# An antibody Fv against a bacterial clan AA aspartic protease

A lysine on a strand of this bacterial clan AA aspartic protease offers a binder both a hydrocarbon stem to lie against and a charged tip to pair with. The starting antibody Fv uses both, and also reaches the target's N-terminal strand and neighboring loops. All structures and binding outcomes described here come from computation, and none has been measured.

Target sequence: MILTGRIDEKNQLWVSMTVGGLHSKQTIEALIDTGFNGELLLPLQIAIPLGLQLAGAAPYRLADGSISQQMLFTANIGWGTTSRTATVNVVNSDTALIGGGLLHGYILLVDFQKKQLVIKEPGVDEPSPSQPPSKKSKSSTLKKKGGK

Starting Fv: VH: QVQLQQSDAELVKPGASVKISCKASGYKSTNFAMHWVKQKPEQGLEWIGYIDSGFDDTKYNEKFKGKATLTADKSSSTAYMQLNSLTSEDSAVYFCKMADYDYWGQGTTLTVSS VL: DIVMTQSQKFMSTSLGNRVSVTCKASQNIYFKLAWFQQKPGQSPKTLIYSASFRFSGVPDRFTGSGSGTDFTLTINNVQSEDLAEYFCQQLDPQYLTFGGGTKLEIK

Modelled complex:
Amino acid sequence: MILTGRIDEKNQLWVSMTVGGLHSKQTIEALIDTGFNGELLLPLQIAIPLGLQLAGAAPYRLADGSISQQMLFTANIGWGTTSRTATVNVVNSDTALIGGGLLHGYILLVDFQKKQLVIKEPGVDEPSPSQPPSKKSKSSTLKKKGGK
Amino acid sequence: QVQLQQSDAELVKPGASVKISCKASGYKSTNFAMHWVKQKPEQGLEWIGYIDSGFDDTKYNEKFKGKATLTADKSSSTAYMQLNSLTSEDSAVYFCKMADYDYWGQGTTLTVSS
Amino acid sequence: DIVMTQSQKFMSTSLGNRVSVTCKASQNIYFKLAWFQQKPGQSPKTLIYSASFRFSGVPDRFTGSGSGTDFTLTINNVQSEDLAEYFCQQLDPQYLTFGGGTKLEIK
């Protein structure tokens, strides 16, 4: 997987992705937040129409040091050009977040000078072996015949 | 590593149908998105459409609606493209392309000849 | 829909020269562009991803530049094995959009 994002004028790191639930799917812009330990955080207004499946609850430490229970959901996500299941925190916010849970196992490349952002699997950009042309034609197409 | 193996070259008559396969092997995600691309020697690369097994979704380039039908078999990690009502304009090399930049099938040459 | 335009269909050069292949997007695509090389009878191979990142094993004489709408693949010190067609591609999760291609001839 190689996923190309963008860096805005405020140096925020954005990635486009698809999120789907039982009822619908939507393409969203999500902010990379390495301080968020979960996988995906969705604003309530994005999450409700999707029909996400409840997966459980987990404790969450607030900025004042108190502990709160947050509801966790399951969604399908388009992550690069592949899809997977993700755990989703749903909160009253304006911005979707990609957390360390989704970034785990990937290389995050950030160039603030060029404003360039890439997420990739280790070694994915190694050249695939090219398939050489067959030296001898063993194709049955020249000997037979159309149809199925 | 992922490899995409396409079915063999086809020589068919006008009006026939053909079904081209593309089998993925290697790092098996339970879900895959497979794109199909047409290449004529003089016209470059044209995107036909994709099938996404994770969202049970297909999308077609408007030019190929009615010409191409995309299906997939998750259990065998194989995508299929059926081309109908073949004419000489359908003679081309057809590629499957998975999700990432470097996952291309070897190509399937289709020749439609009277 | 995004249209990718390669205005030069053919280019001819000599060994050791520098050549630049251009690609223009109909709207801002940021850095969401790849360059492919296709030699006769082969599948396309990725040279450059995310506009400027070289795949491992790609010679450093291949460089990608640009962002937004205007992109360039530069081949320095052209070698005989660089005889190929070069395509740009915009990546959208639900669309693949290709430039028309640029055939490089080496004399």

Numbering is sequential along each chain. Antibody residues are marked heavy or light, and all others, such as that lysine, Lys25, belong to the target. Each variant is compared with the parent sequence, the best design up to that point.

## The light chain near Gln116

Variant 1 combines light F31S, S52E and L91H and is about as likely to bind as the parent sequence, by the model. Light Phe31 rests against Gln116, whereas serine only grazes it. Light Glu52 keeps its predecessor's hydrogen bond to Gln116 and adds a salt bridge to Lys114, but approaches the like-charged Asp111. Neither residue at light 91 makes a lasting contact. The pose shifts, and gains and losses may cancel. The parent sequence is retained.

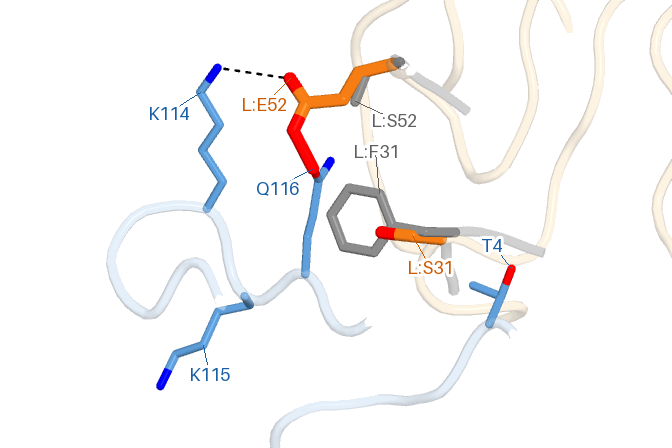
Light F31S and S52E are shown near target Lys114, Lys115 and Gln116, with old side chains gray, new ones orange and target residues blue. Throughout, dashed lines are the polar contacts of just the one model drawn; a bond that most other predictions lack is treated as absent in the text.

## Heavy CDR2 and the target strands

Variant 2, heavy F55R with light Y30Q, is computed to be strongly unfavorable. Heavy Phe55 lies across Thr18, Lys25, Asn76, Ile77 and Gly78, while light Tyr30 leans on Arg6. The variant cannot be placed reliably, so its contacts are unknown. Exchanging a flat ring for a positive charge beside Lys25 is a plausible cost, although losing the tyrosine may also matter.

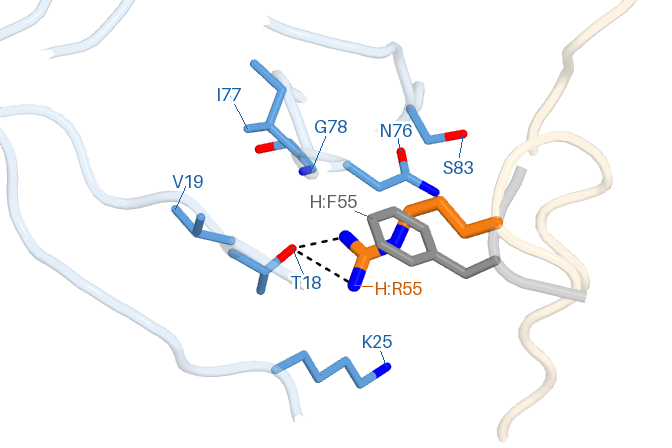
Heavy F55R is shown among target Thr18, Lys25, Asn76, Ile77 and Gly78.

With heavy G54R and light Y49K and S56P, variant 3 is far less likely to bind, by the model. In the parent sequence, heavy Gly54 skims Asn76 and Ser83, light Tyr49 covers Ile2 and hydrogen bonds to Lys120 and Asp125, and light Ser56 pairs backbones with Asp125. No dependable complex emerges for the variant. Arginine may crowd the glycine site, lysine lacks the ring, and proline cannot donate a backbone hydrogen bond.

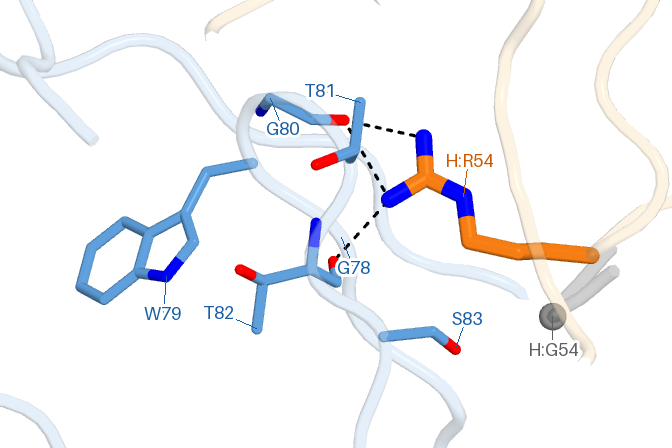
Heavy G54R is shown beside the target segment from Gly78 to Ser83.

## The Gly80 loop and light CDR2

Heavy A33R and D102P with light Q94Y, in variant 4, are computed to be favorable. Heavy Ala33 hardly reaches Thr81, but arginine pairs backbones with it and extends its side chain to hydrogen bond with the Gly80 backbone. Heavy Pro102 settles against Ile2, where aspartate only brushed Ser128. Light Tyr94 turns a glancing contact with Thr18 into a hydrogen bond, and heavy Ser29 gains one to Thr82. Any of these may contribute, and all three mutations enter the parent sequence.

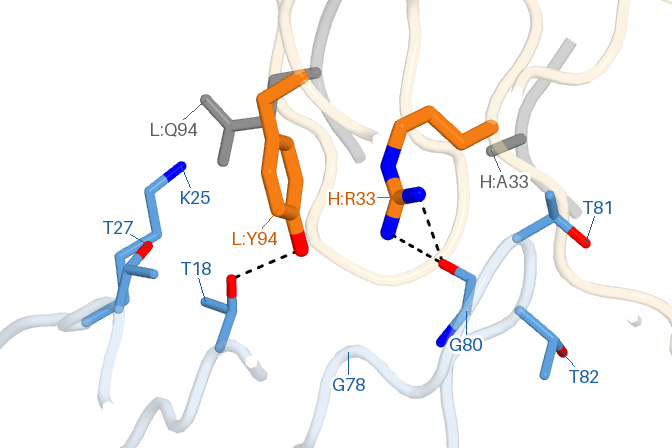
Heavy A33R and light Q94Y are shown with target Thr18, Thr27, Gly80 and Thr81.

Variant 5 carries heavy F32Q and R33Q with light S50T and is much less likely to bind, by the model. Heavy position 32 stays marginal to Thr81. Heavy Gln33 preserves the backbone pairing with Thr81 but loses Gly80, perhaps for lack of reach, and heavy Ser29 releases Thr82. Light Thr50 keeps the hydrogen bond to Thr4 and adds packing against Thr4 and Val118, but gives up a backbone bond to Gln116. The extra packing apparently does not repay the polar losses.

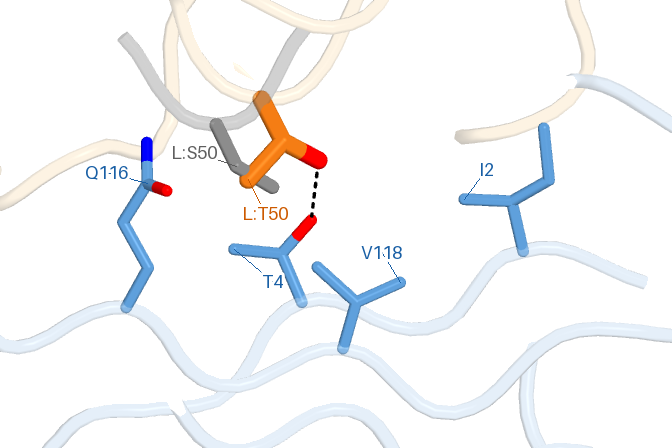
Light S50T is shown with target Ile2, Thr4, Gln116 and Val118.

The pairing of heavy D52H and light F55H in variant 6 is computed to be highly unfavorable. Heavy His52 bonds to the Gly80 backbone, where aspartate merely grazed Ser83, and light His55 adds a hydrogen bond to the existing packing on Asp125. However, the pose moves, breaking backbone bonds from heavy Arg33 to Thr81 and heavy Gly54 to Asn76, along with the bond from heavy Ser29 to Thr82. The local gains seem to come at the expense of the wider fit.

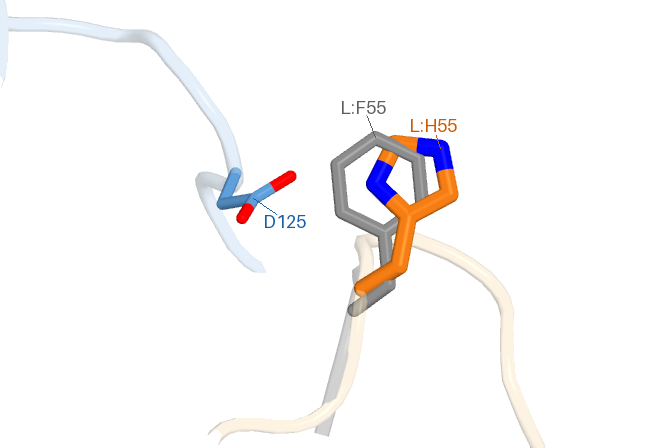
Light F55H is shown at target Asp125, with the old binder laid onto the new pose.

Variant 7 introduces heavy F55H and light S52L and F53E and, by the model, is far less likely to bind. Its placement is too uncertain to read contacts from. Histidine makes the broadly packed heavy 55 ring more polar, leucine cannot reproduce the side-chain bond from light Ser52 to Gln116, and glutamate puts charge where light Phe53 covers Leu109, Gln116 and Val118. Loss of nonpolar packing is a reasonable explanation.

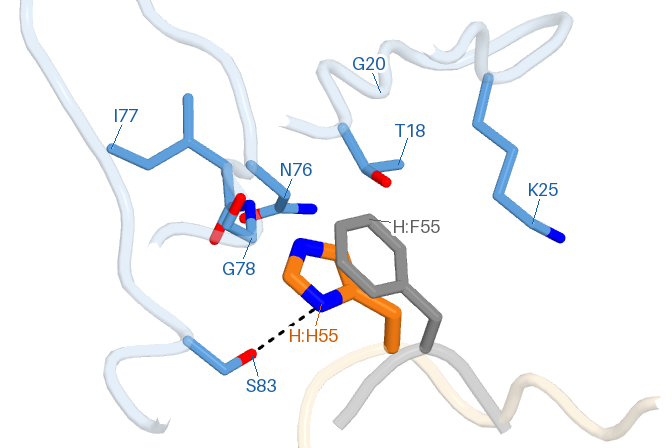
Heavy F55H is shown with target Thr18, Lys25, Asn76, Ile77 and Gly78.

Heavy Y27Q with light F55P, variant 8, is computed to be roughly neutral and is not carried forward. Glutamine loses the tyrosine's hydrogen bond to the Thr81 backbone, and proline retains little of the phenylalanine's contact with Asp125. The bond from heavy Ser29 to Thr82 also disappears. These contacts appear dispensable, so losing the Thr82 bond probably does not explain variants 5 and 6 by itself.

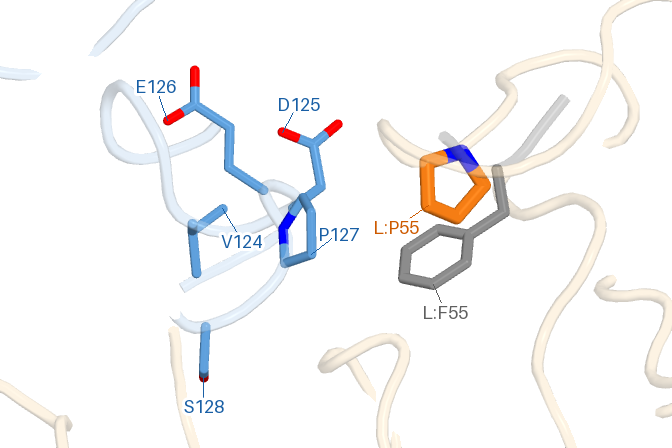
Light F55P is shown beside the target segment from Val124 to Ser128.

Variant 9, with heavy N31G, R33V and G54A, is less likely to bind, by the model. Heavy Gly31 replaces bonds to Thr82 and Ser83 with a backbone pairing to Ser83. Heavy Val33 holds and packs against Thr81, but its side chain cannot hydrogen bond to Gly80. Heavy Ala54 loses the backbone bond to Asn76, and the adjacent heavy Phe55 leaves Gly78. Glycine at heavy 54 may permit a backbone shape that both alanine and arginine disturb.

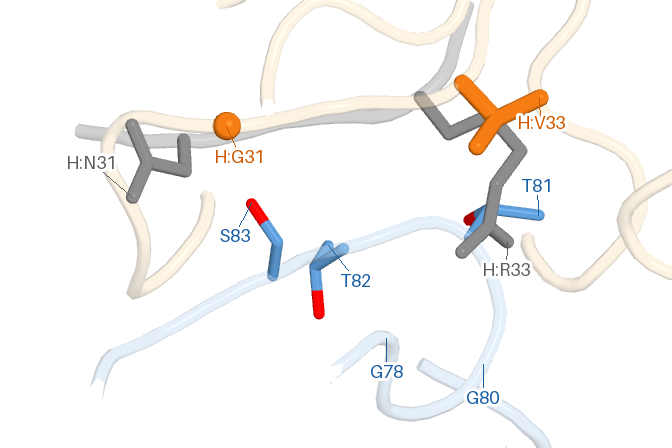
Heavy N31G and R33V are shown with target Gly80, Thr81, Thr82 and Ser83.

## The surface from Lys114 to Glu126

In variant 10, light F31N and F53L are computed to be favorable. Light Phe31 lies against Lys114, Lys115 and Gln116, whereas asparagine hydrogen bonds to the backbones of these lysines. Light Leu53 keeps Gln116 but leaves Leu109 and Val118. As the pose shifts, light Tyr30 bonds to Arg6 and light Tyr49 reaches Val118, while light Ser50 loses Thr4 and light Ser56 loses its backbone pairing with Asp125. Smaller side chains may let the light chain settle differently. Both mutations join the parent sequence.

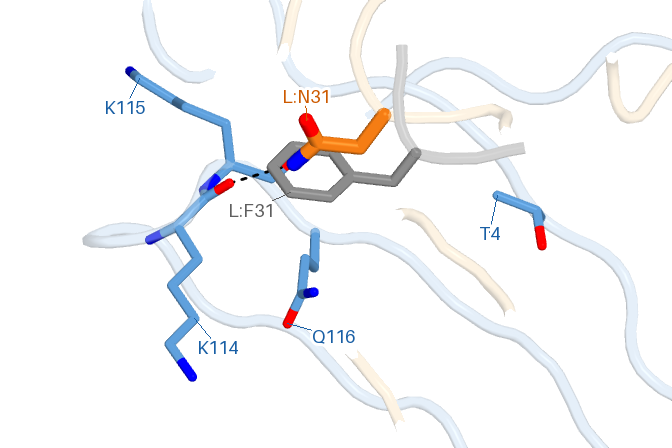
Light F31N is shown with target Thr4, Lys114, Lys115 and Gln116.

Light Y49F and Y94H make variant 11 much less likely to bind, by the model. Light Tyr49 packs against Ile2, Val118 and Asp125 and hydrogen bonds to the aspartate, while light Tyr94 bonds to Thr18. Both replacements keep a ring but lack the hydroxyl, suggesting that at least one hydroxyl matters. The predicted complex is too uncertain to confirm this.

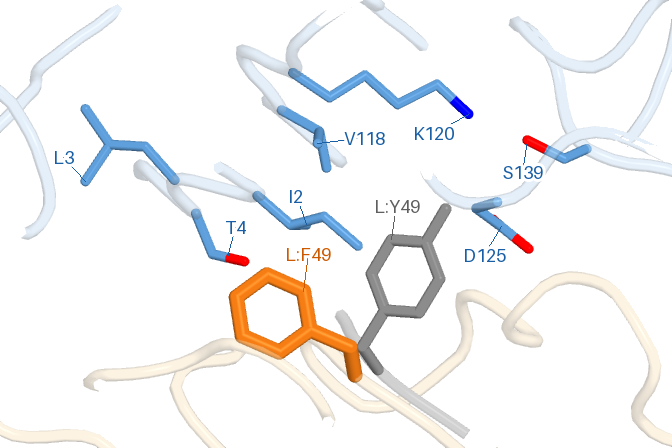
Light Y49F is shown near target Ile2, Val118, Lys120 and Asp125, with the variant laid onto the earlier design's pose.

Variant 12, comprising heavy D100S and light S50N and S56F, is computed to be strongly unfavorable. In the parent sequence, heavy Asp100 bridges the backbones of Ile2 and Thr81, light Ser50 bonds through its backbone to Gln116, and light Ser56 sits against Asp125 and Glu126. The variant has no trustworthy binding geometry. Shortening the aspartate could break the bridge, and enlarging either serine could obstruct a close approach.

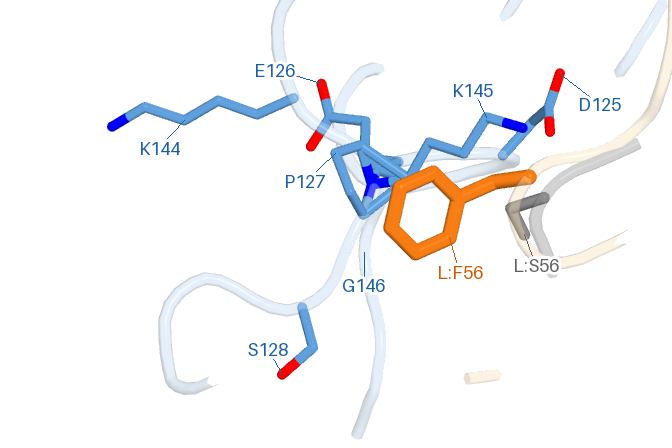
Light S56F is shown near target Asp125, Glu126 and Pro127, with the variant laid onto the earlier design's pose.

## Light CDR1 and the heavy loops at Thr81

By the model, variant 13, with heavy R33N and light N31T and L53F, is less likely to bind. Heavy Asn33 loses the arginine's hold on Gly80 and Thr81, and in the shifted pose heavy Ser29 and Asn31 release Thr82. Light Thr31 keeps the Lys115 backbone bond, drops that to Lys114 and rests on Gln116. Light Phe53 regains Leu109 and Val118. A looser grip on the Gly80 loop would fit the other replacements of heavy Arg33, although none is tested alone.

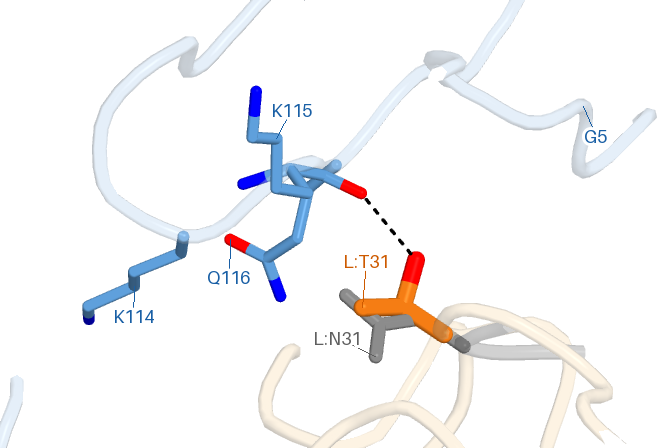
Light N31T is shown with target Gly5, Lys114, Lys115 and Gln116.

Variant 14 combines heavy A99S with light N31A and Y95I and is more likely to bind, by the model. Heavy Ser99 packs against Thr81 and bonds to it through the backbone, where alanine made only faint contact. Light Ala31 surrenders the bonds to Lys114 and Lys115, so these appear unnecessary. Light position 95 has no stable target contact before or after, leaving its role unexplained. The pose shifts, and light Tyr94 gains a bond to the Thr18 backbone. All three mutations are kept.

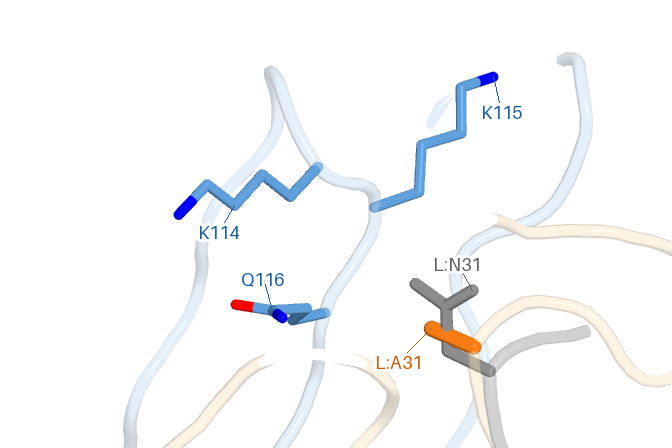
Light N31A is shown with target Lys114, Lys115 and Gln116.

## The whole interface

Variant 14 is the best design overall. It has a confidently predicted interface and, by the model, is far more likely to bind than the starting Fv. It differs from the start by heavy A33R, A99S and D102P and light F31A, F53L, Q94Y and Y95I.

Final Fv: VH: QVQLQQSDAELVKPGASVKISCKASGYKSTNFRMHWVKQKPEQGLEWIGYIDSGFDDTKYNEKFKGKATLTADKSSSTAYMQLNSLTSEDSAVYFCKMSDYPYWGQGTTLTVSS VL: DIVMTQSQKFMSTSLGNRVSVTCKASQNIYAKLAWFQQKPGQSPKTLIYSASLRFSGVPDRFTGSGSGTDFTLTINNVQSEDLAEYFCQQLDPYILTFGGGTKLEIK

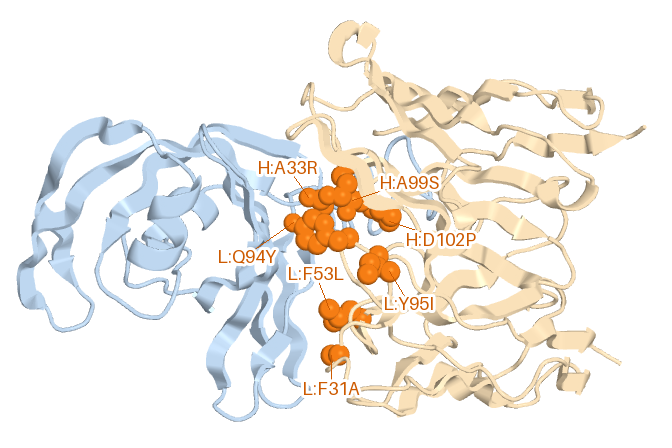
The final complex is shown with the target pale blue, the binder pale orange and side chains that differ from the start as orange spheres.

Because mutations always come in groups, preferences at single positions are inferences. In the heavy chain, the predictions favor phenylalanine at 55 against the Lys25 patch, with glycine at 54 and the salt-bridging Asp57, never varied, alongside. They also favor arginine at 33 as a long hydrogen bond donor to Gly80, with Ser99 and Asp100 against the same loop. In the light chain, they favor tyrosines at 49 and 94 for Asp125 and Thr18, serines at 50 and 56, a compact residue at 31 and a nonpolar leucine at 53.

The predictions argue against charged or polar replacements at heavy 55 and light 53, shorter side chains at heavy 33, removal of the hydroxyls at light 49 and 94, and added bulk at heavy 54 or light 50 and 56.